# Editing a minibinder against an EF hand domain-containing protein from Hexamita inflata

Target sequence: MNKVQMIRNEIYTDAFNSIDLNKSNGISRDQISVYLNRVLKNIDVDIEQAMGILDVMNIASDAKINVNQFLQFMYIFENAELEQVSSICFYLSDTNFSGKIDKNELRGMFVKLNIPADDEDVIEIVNNLGELELDYEQFTEFISTLVD

Starting binder: MSEREKEERKRERLEELEEGRRKSEAIVEPLLKSSNPSVRSLGEKLYKLISKALEMLFEKVESA

Here is the predicted structure of the unmutated complex.
């Protein structure tokens, strides 16, 4: 995790705690929407598009969101090009906020999307790309081959 | 491994893929039904990605 992202995650953890007043480690989608509207009120941002990220994360509409999910949501929201599924998938996969995707994170992405790829499938993908970890460009190029 | 065991493993794998297909459709459905064009576009692209990945896995099983 880089230093800038560590600072951002501290800020977003504080925001989560200010929303989660009953300390249940669970906030609703409505509470996230309220938070985004408050902090972005002077910025032309499509909040409905941003809330669609929670569907991509495979979080049920009535499910509570824990702090780790909130950090991941904010990571995707701030960094991804929301018009590009490959960009969203990169930040969705990067669960340790390192800026690179390892084999476990790639498997985690498939699980989140209900794609039952086994370990052999994951290893084959990573080996074809020639590295133990994928950076943004390598990952997004791979995903683009799947959609094209 | 006997031929019966091989056929049973293939059947089990195909069932996993079909279950994955059904669950993946549930992920994209709310996106595809949105009144917001940008949200619908995201859903269409995600569905295309998931569908292609599943097709590749189905083809791998059928060719085994």
């Amino acid at each position: 995790m880089n230093k800038v992202q560590m600072i951002r995650n501290e800020i977003y953890t504080d925001a989560f705690n200010s929303i989660d007043l009953n300390k249940s480690n669970g906030i609703s989608r409505d509470q996230i929407s309220v938070y985004l509207n408050r902090v972005l009120k002077n910025i032309d941002v499509d909040i409905e598009q941003a809330m669609g990220i929670l569907d991509v994360m495979n979080i049920a509409s009535d499910a509570k969101i824990n702090v780790n999910q909130f950090l991941q949501f904010m990571y995707i929201f701030e960094n991804a090009e929301l018009e590009q599924v490959s960009s969203i998938c990169f930040y969705l996969s990067d669960t340790n906020f390192s800026g690179k995707i390892d084999k476990n994170e790639l498997r985690g992405m498939f699980v989140k999307l209900n794609i039952p790829a086994d370990d052999e499938d994951v290893i084959e993908i990573v080996n074809n790309l020639g590295e133990l970890e994928l950076d943004y460009e390598q990952f997004t190029e791979f995903i683009s081959t799947l959609v094209d | 491994m006997s031929e019966r065991e091989k056929e049973e493993r293939k059947r089990e794998r195909l069932e996993e893929l079909e279950e994955g297909r059904r669950k993946s459709e549930a992920i994209v459905e709310p996106l595809l039904k949105s009144s917001n064009p940008s949200v619908r576009s995201l859903g269409e692209k995600l569905y295309k990605l998931i569908s292609k990945a599943l097709e590749m896995l189905f083809e791998k099983v059928e060719s085994a």

All structures and binding effects here are computational predictions, not experimental measurements.

## Design 1: R13A/E16D

Q: In the binder's first helix, R13 forms a salt bridge with target D121 and a hydrogen bond to the backbone of target P116, which binder E16 only grazes. What does R13A/E16D do?

A: The calculation strongly disfavors it and gives no reliable bound structure. Alanine can make neither of arginine's polar bonds, a likely cause, though E16D may contribute.

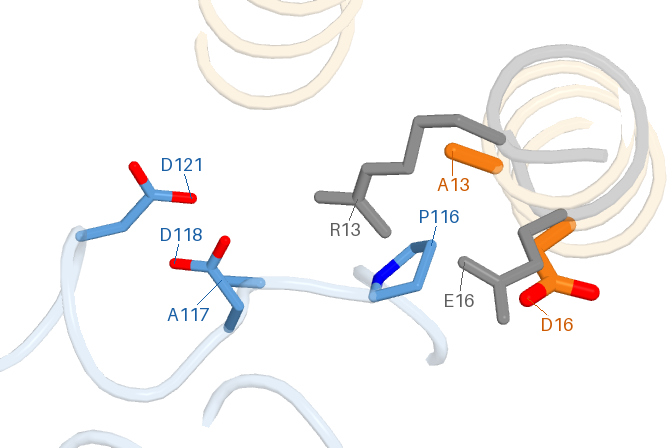
R13A/E16D near target P116, A117, D118 and D121, with old side chains gray, new ones orange and target residues blue. The close-ups each come from a single predicted structure, whose polar contacts are dashed; the discussion ignores those that don't recur across predictions.

## Design 2: K23R/L46N

Q: Binder K23 rests against target N114, while L46, in the binder's second helix, contacts target V56, V85 and L113. How does K23R/L46N fare?

A: It is predicted to be very harmful, leaving the binder's placement uncertain. Putting a polar amide among hydrophobic side chains probably costs more than exchanging lysine for arginine.

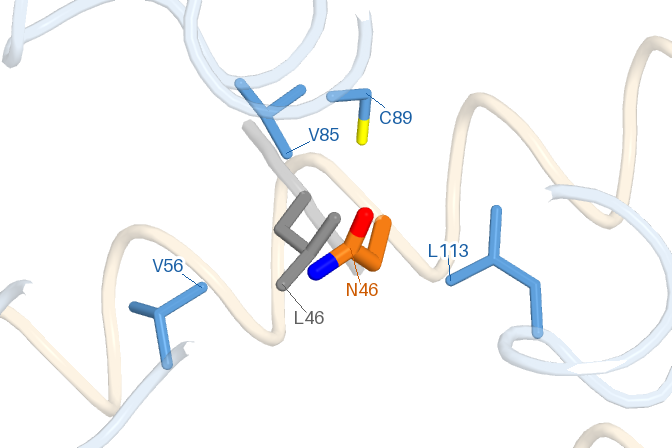
L46N with target V56, V85, C89 and L113.

## Design 3: S34G/L46A

Q: S34, in the binder's loop, hydrogen-bonds to target E48. What if it becomes glycine while L46 becomes alanine?

A: The pair is computed to be highly unfavorable, with no dependable pose. Glycine lacks the hydroxyl, and alanine could leave a cavity beside target V56, V85 and L113. Either might be responsible.

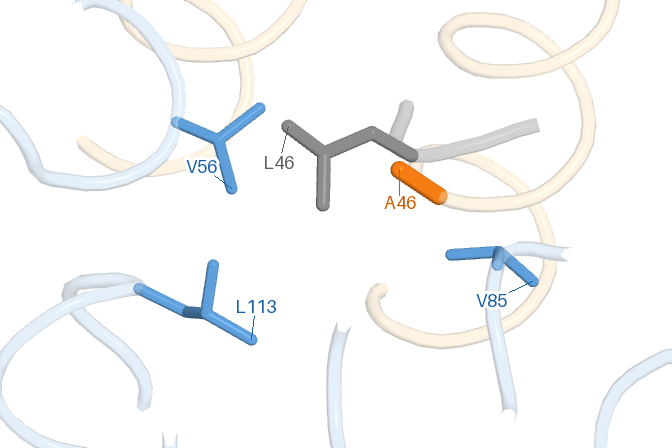
L46A with target V56, V85 and L113.

## Design 4: L17Y/L46I

Q: Binder L17 lies against target P116. What follows from making it tyrosine and placing isoleucine in L46's hydrophobic site?

A: The modelled interaction gets much weaker, and no convincing complex emerges. Isoleucine branches nearer the backbone, so the site may need leucine's shape as well as its hydrophobicity. However, every L46 edit comes with another, here a bulky tyrosine.

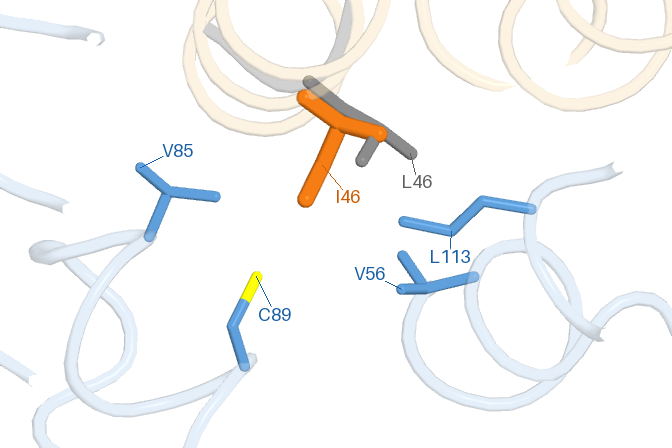
L46I with target V56, V85, C89 and L113.

## Design 5: L31F/L49V

Q: Binder L31 touches target G52 and D55, and binder L49 meets target I143, L146 and V147. What happens with L31F/L49V?

A: The calculation heavily disfavors these edits and cannot place the binder with confidence. Phenylalanine may crowd the target helix, or valine may fall short of leucine's partners. The starting binder remains the working design.

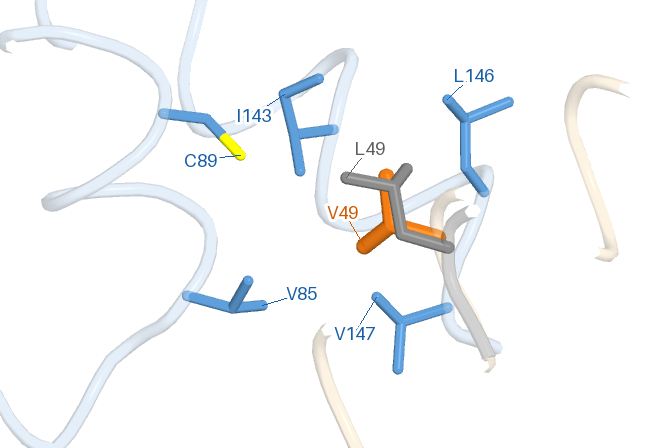
L49V with target V85, C89, I143, L146 and V147.

## Design 6: K52R/M56I

Q: K52 and M56, in the binder's second helix, both lean on target L146. What is the effect of K52R/M56I?

A: The modelled interaction gets much stronger, and this becomes the working design. R52 stays on target L146, while I56 lies against target E124 and I125. Binder L57 also gains target I125, though binder A53 loses target I115. Isoleucine may seat this end of the helix better, but its share cannot be separated from arginine's.

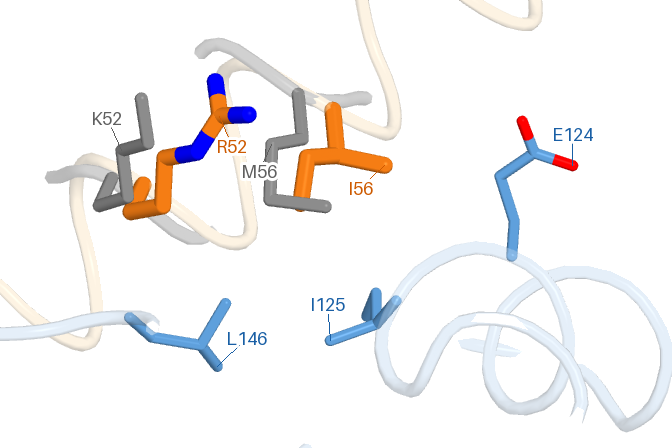
K52R/M56I with target E124, I125 and L146.

## Design 7: I27Q/I50V

Q: Binder I27 contacts target N58 and L113, and binder I50 contacts target L113 and I115. How does I27Q/I50V compare with the working design?

A: It is predicted to be harmless but no real help, and is not kept. Q27 hydrogen-bonds to target N114 and the backbone of target D55 and V56, perhaps offsetting its lost contact with L113. V50 retains both hydrophobic partners.

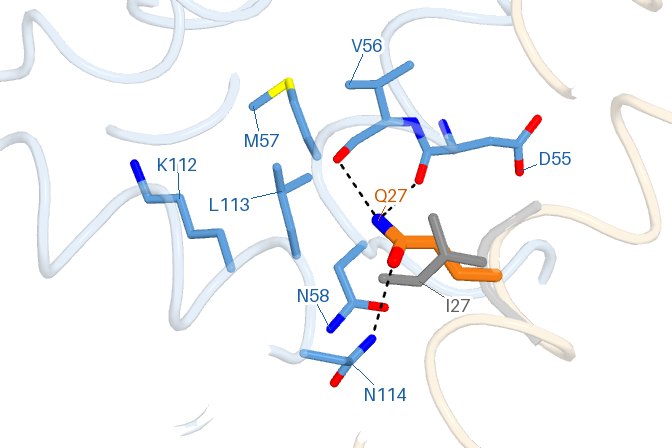
I27Q with target D55, V56, M57, N58, K112, L113 and N114.

## Design 8: E12A/K23L

Q: Binder E12 has no lasting contact with the target. Binder K23 lies against target N114 and now hydrogen-bonds to it through the binder backbone. What does E12A/K23L do?

A: The calculation favors it, making it the working design. L23 keeps both interactions, so lysine's charge appears unnecessary. Binder S38 gains a hydrogen bond to target E83 and binder K45 reaches target V147, while binder L46 loses target V56. These distant shifts do not clearly explain the gain, though both new residues suit a helix.

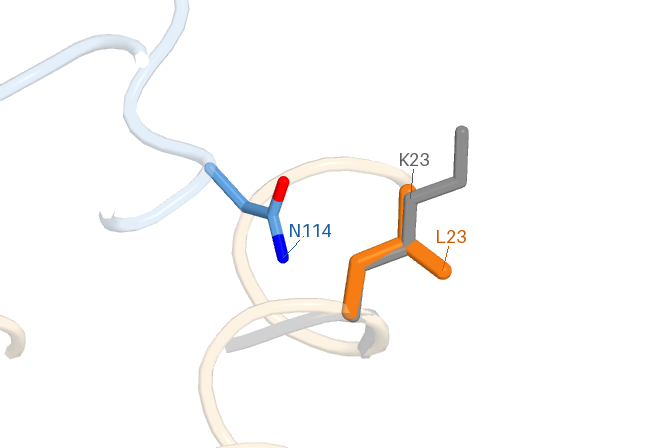
K23L beside target N114.

## Design 9: P30N/K45Y

Q: Binder P30 sits against target D55, and binder K45 lies along target V85 and V147. How does P30N/K45Y fare?

A: It is computed to be very unfavorable, without a trustworthy bound structure. Removing proline may alter the helix near the loop, or tyrosine's ring may not fit where flexible lysine does.

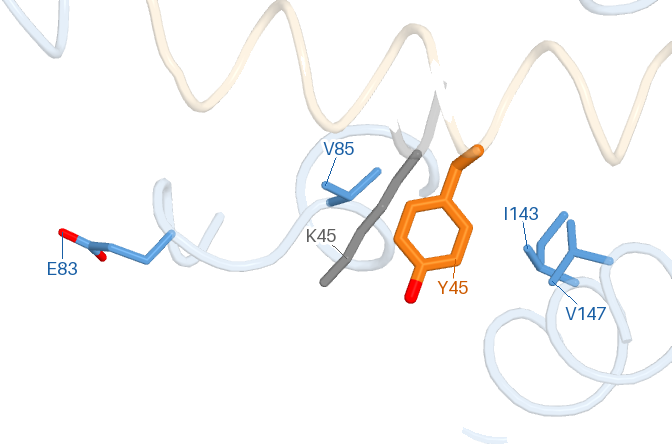
K45Y with target E83, V85, I143 and V147.

## Design 10: L31M/L57F

Q: Binder L31 now touches target G52, D55 and V56, while binder L57 touches target D121 and I125. What comes of L31M/L57F?

A: The modelled interaction gets weaker. Of leucine's partners, M31 retains only D55. F57 reaches target F110, I115, A117 and D121 but leaves I125. Binder S34 and S38 lose their hydrogen bonds, although others form elsewhere. The ring's wider reach may come at the cost of fit around the binder's loop.

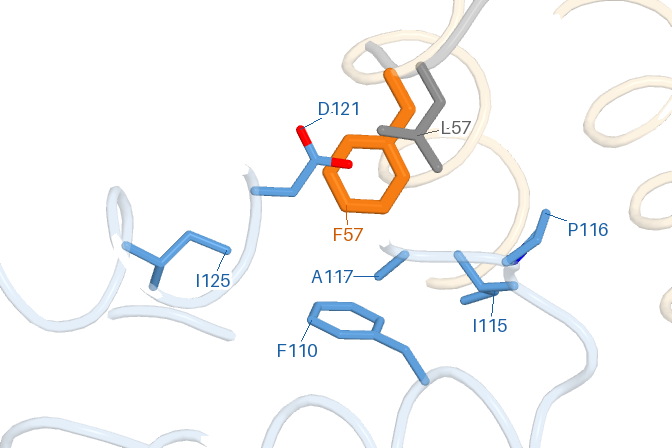
L57F with target F110, I115, P116, A117, D121 and I125.

## Design 11: N36R/L42A

Q: In the binder's loop, N36 hydrogen-bonds to target D46 and touches target E48. Binder L42 nestles against target V85 and I88. What does N36R/L42A do?

A: The pair is predicted to be severely harmful, and the binding pose becomes uncertain. Alanine probably leaves a hydrophobic gap. Arginine's charge suits the acidic neighbors, but its length may not.

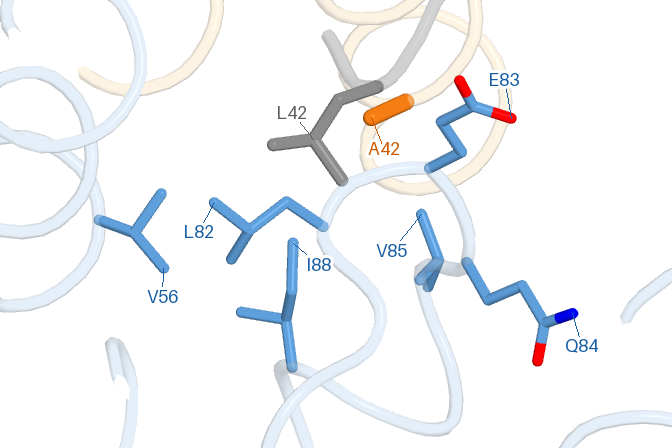
L42A with target V56, L82, E83, Q84, V85 and I88.

## Design 12: N36S/S41R

Q: Binder S41 has no persistent partner on the target. What if it becomes arginine and N36, beside target D46 and E48, becomes serine?

A: The modelled interaction hardly changes, so the working design stays. S36 only skims D46 and E48, and R41 only brushes target E83. Binder S38 loses its hydrogen bond to E83, while binder K45 gains a salt bridge to target D148. The bond from N36 seems dispensable, or its loss is offset.

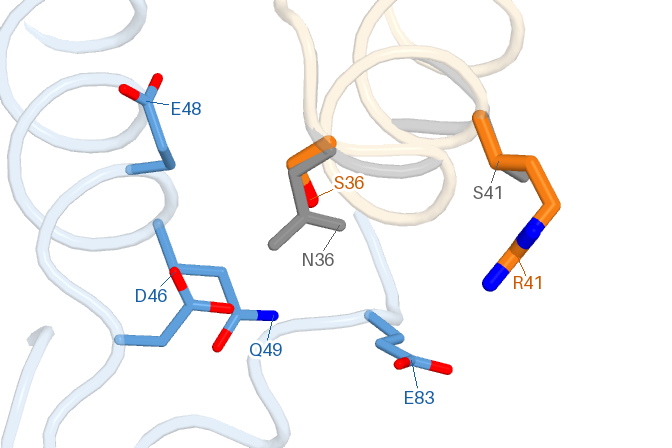
N36S/S41R with target D46, E48, Q49 and E83.

## Design 13: S35G/K45Q

Q: Binder S35 makes only glancing contact with target E48, and binder K45 spans target V85 and V147. How does S35G/K45Q compare?

A: It is computed to be about neutral and is not carried forward. G35 remains peripheral. Q45 gives up V147 but stays against V85 and hydrogen-bonds to the backbone of target E83 and V85. A long, flexible polar side chain appears sufficient here, even uncharged.

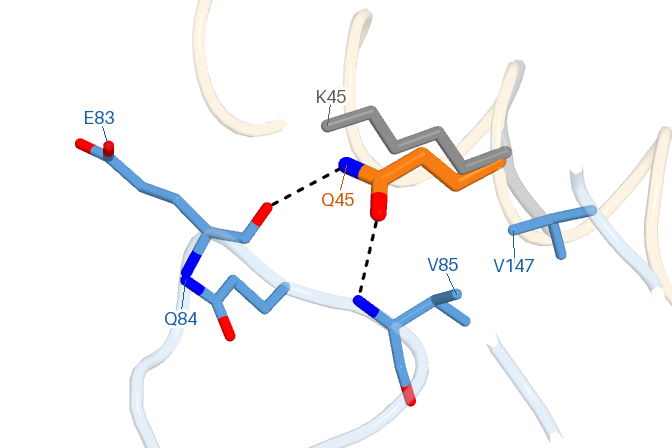
K45Q with target E83, Q84, V85 and V147.

## Design 14: S24T/K48N

Q: Binder S24 now just brushes target L113 and N114, and binder K48 rests on target V147. What is the effect of S24T/K48N?

A: The calculation strongly disfavors it, yielding no credible pose. The old contacts offer little explanation for so large a drop. Threonine's extra methyl might crowd the target, or asparagine might be too short to cover V147.

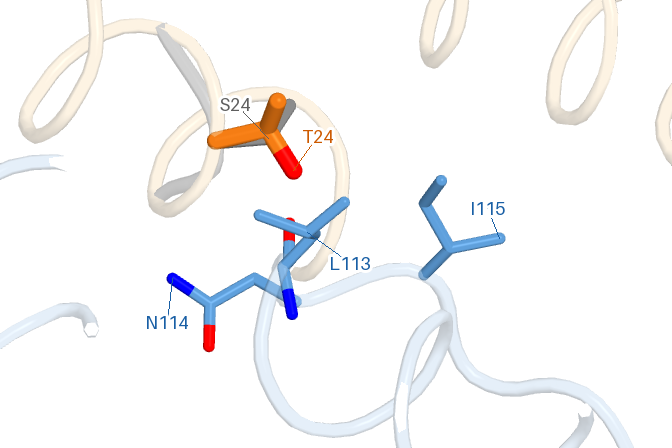
S24T near target L113, N114 and I115, with the variant overlaid on the working design's pose.

## Design 15: K45A/I50V

Q: Binder K45 contacts target V85 and V147, and binder I50 contacts target L113 and I115. What happens with K45A/I50V?

A: The modelled interaction gets far weaker. A45 keeps only V85, V50 keeps only I115, and binder K48 also slips off V147. Since I50V is tolerated in design 7, suspicion falls on K45A or the combination. Unlike glutamine, alanine has no side-chain hydrogen bonds to offer in exchange.

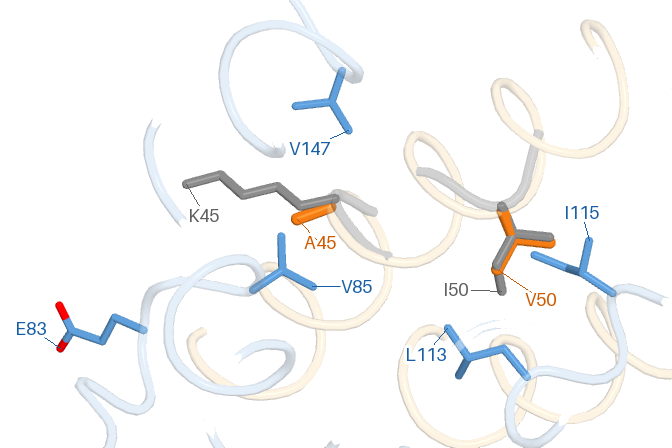
K45A/I50V with target E83, V85, L113, I115 and V147.

## Design 16: S34N/L49F

Q: Binder S34 hydrogen-bonds to target E48, and binder L49 sits against target I143 and L146. How does S34N/L49F fare?

A: These edits are predicted to be very harmful. N34 touches E48 without the hydrogen bond. F49 adds target M109, F110, L113 and V147 to its partners, while binder A53 loses F110. Broader contact need not mean better fit: the ring may crowd the site, or the lost loop bond may be the cause.

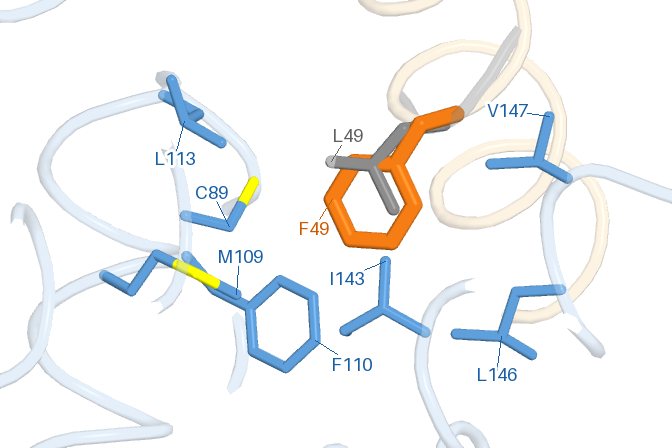
L49F with target C89, M109, F110, L113, I143, L146 and V147.

## The final design: E12A/K23L/K52R/M56I

Design 8 is the best overall, with predicted binding far stronger than the starting binder's and a confidently modelled interface.

Final binder: MSEREKEERKRARLEELEEGRRLSEAIVEPLLKSSNPSVRSLGEKLYKLISRALEILFEKVESA

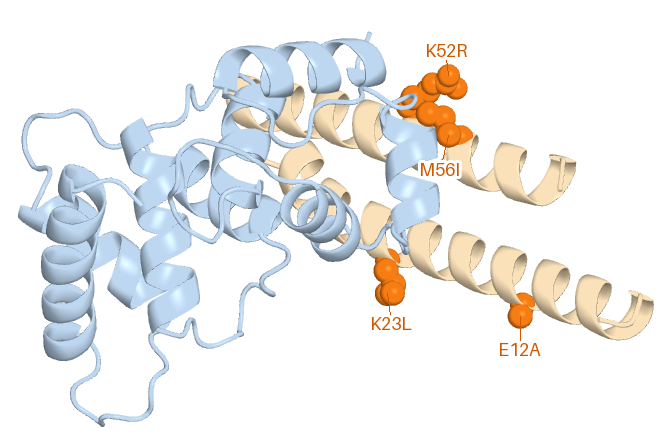
The final complex, with the target pale blue, the binder pale orange and side chains that differ from the start as orange spheres.

## What this target wants

Because the edits come in pairs, each position's preference is an inference. The predictions favor an aliphatic face on the binder's second helix: L42, L46, L49 and I50 against target V85, I88, L113, I115, I143 and L146. It continues with I56 and L57 on target I125, and with R52 on target L146. Every design that replaces binder L31, L42, L46 or L49 is disfavored.

Around that core, the predictions favor keeping binder R13 and K60 near target D121, and binder S34 hydrogen-bonded to target E48. Leucine suits binder position 23, and position 45 accepts flexible lysine or glutamine. Glutamine at binder position 27, glycine at 35, serine at 36 and arginine at 41 appear tolerated.

The calculations argue against shrinking the core leucines or making them polar, and against shortening binder R13, K45 or K48 drastically. Every design that adds an aromatic ring is also disfavored, even where the ring touches more of the target.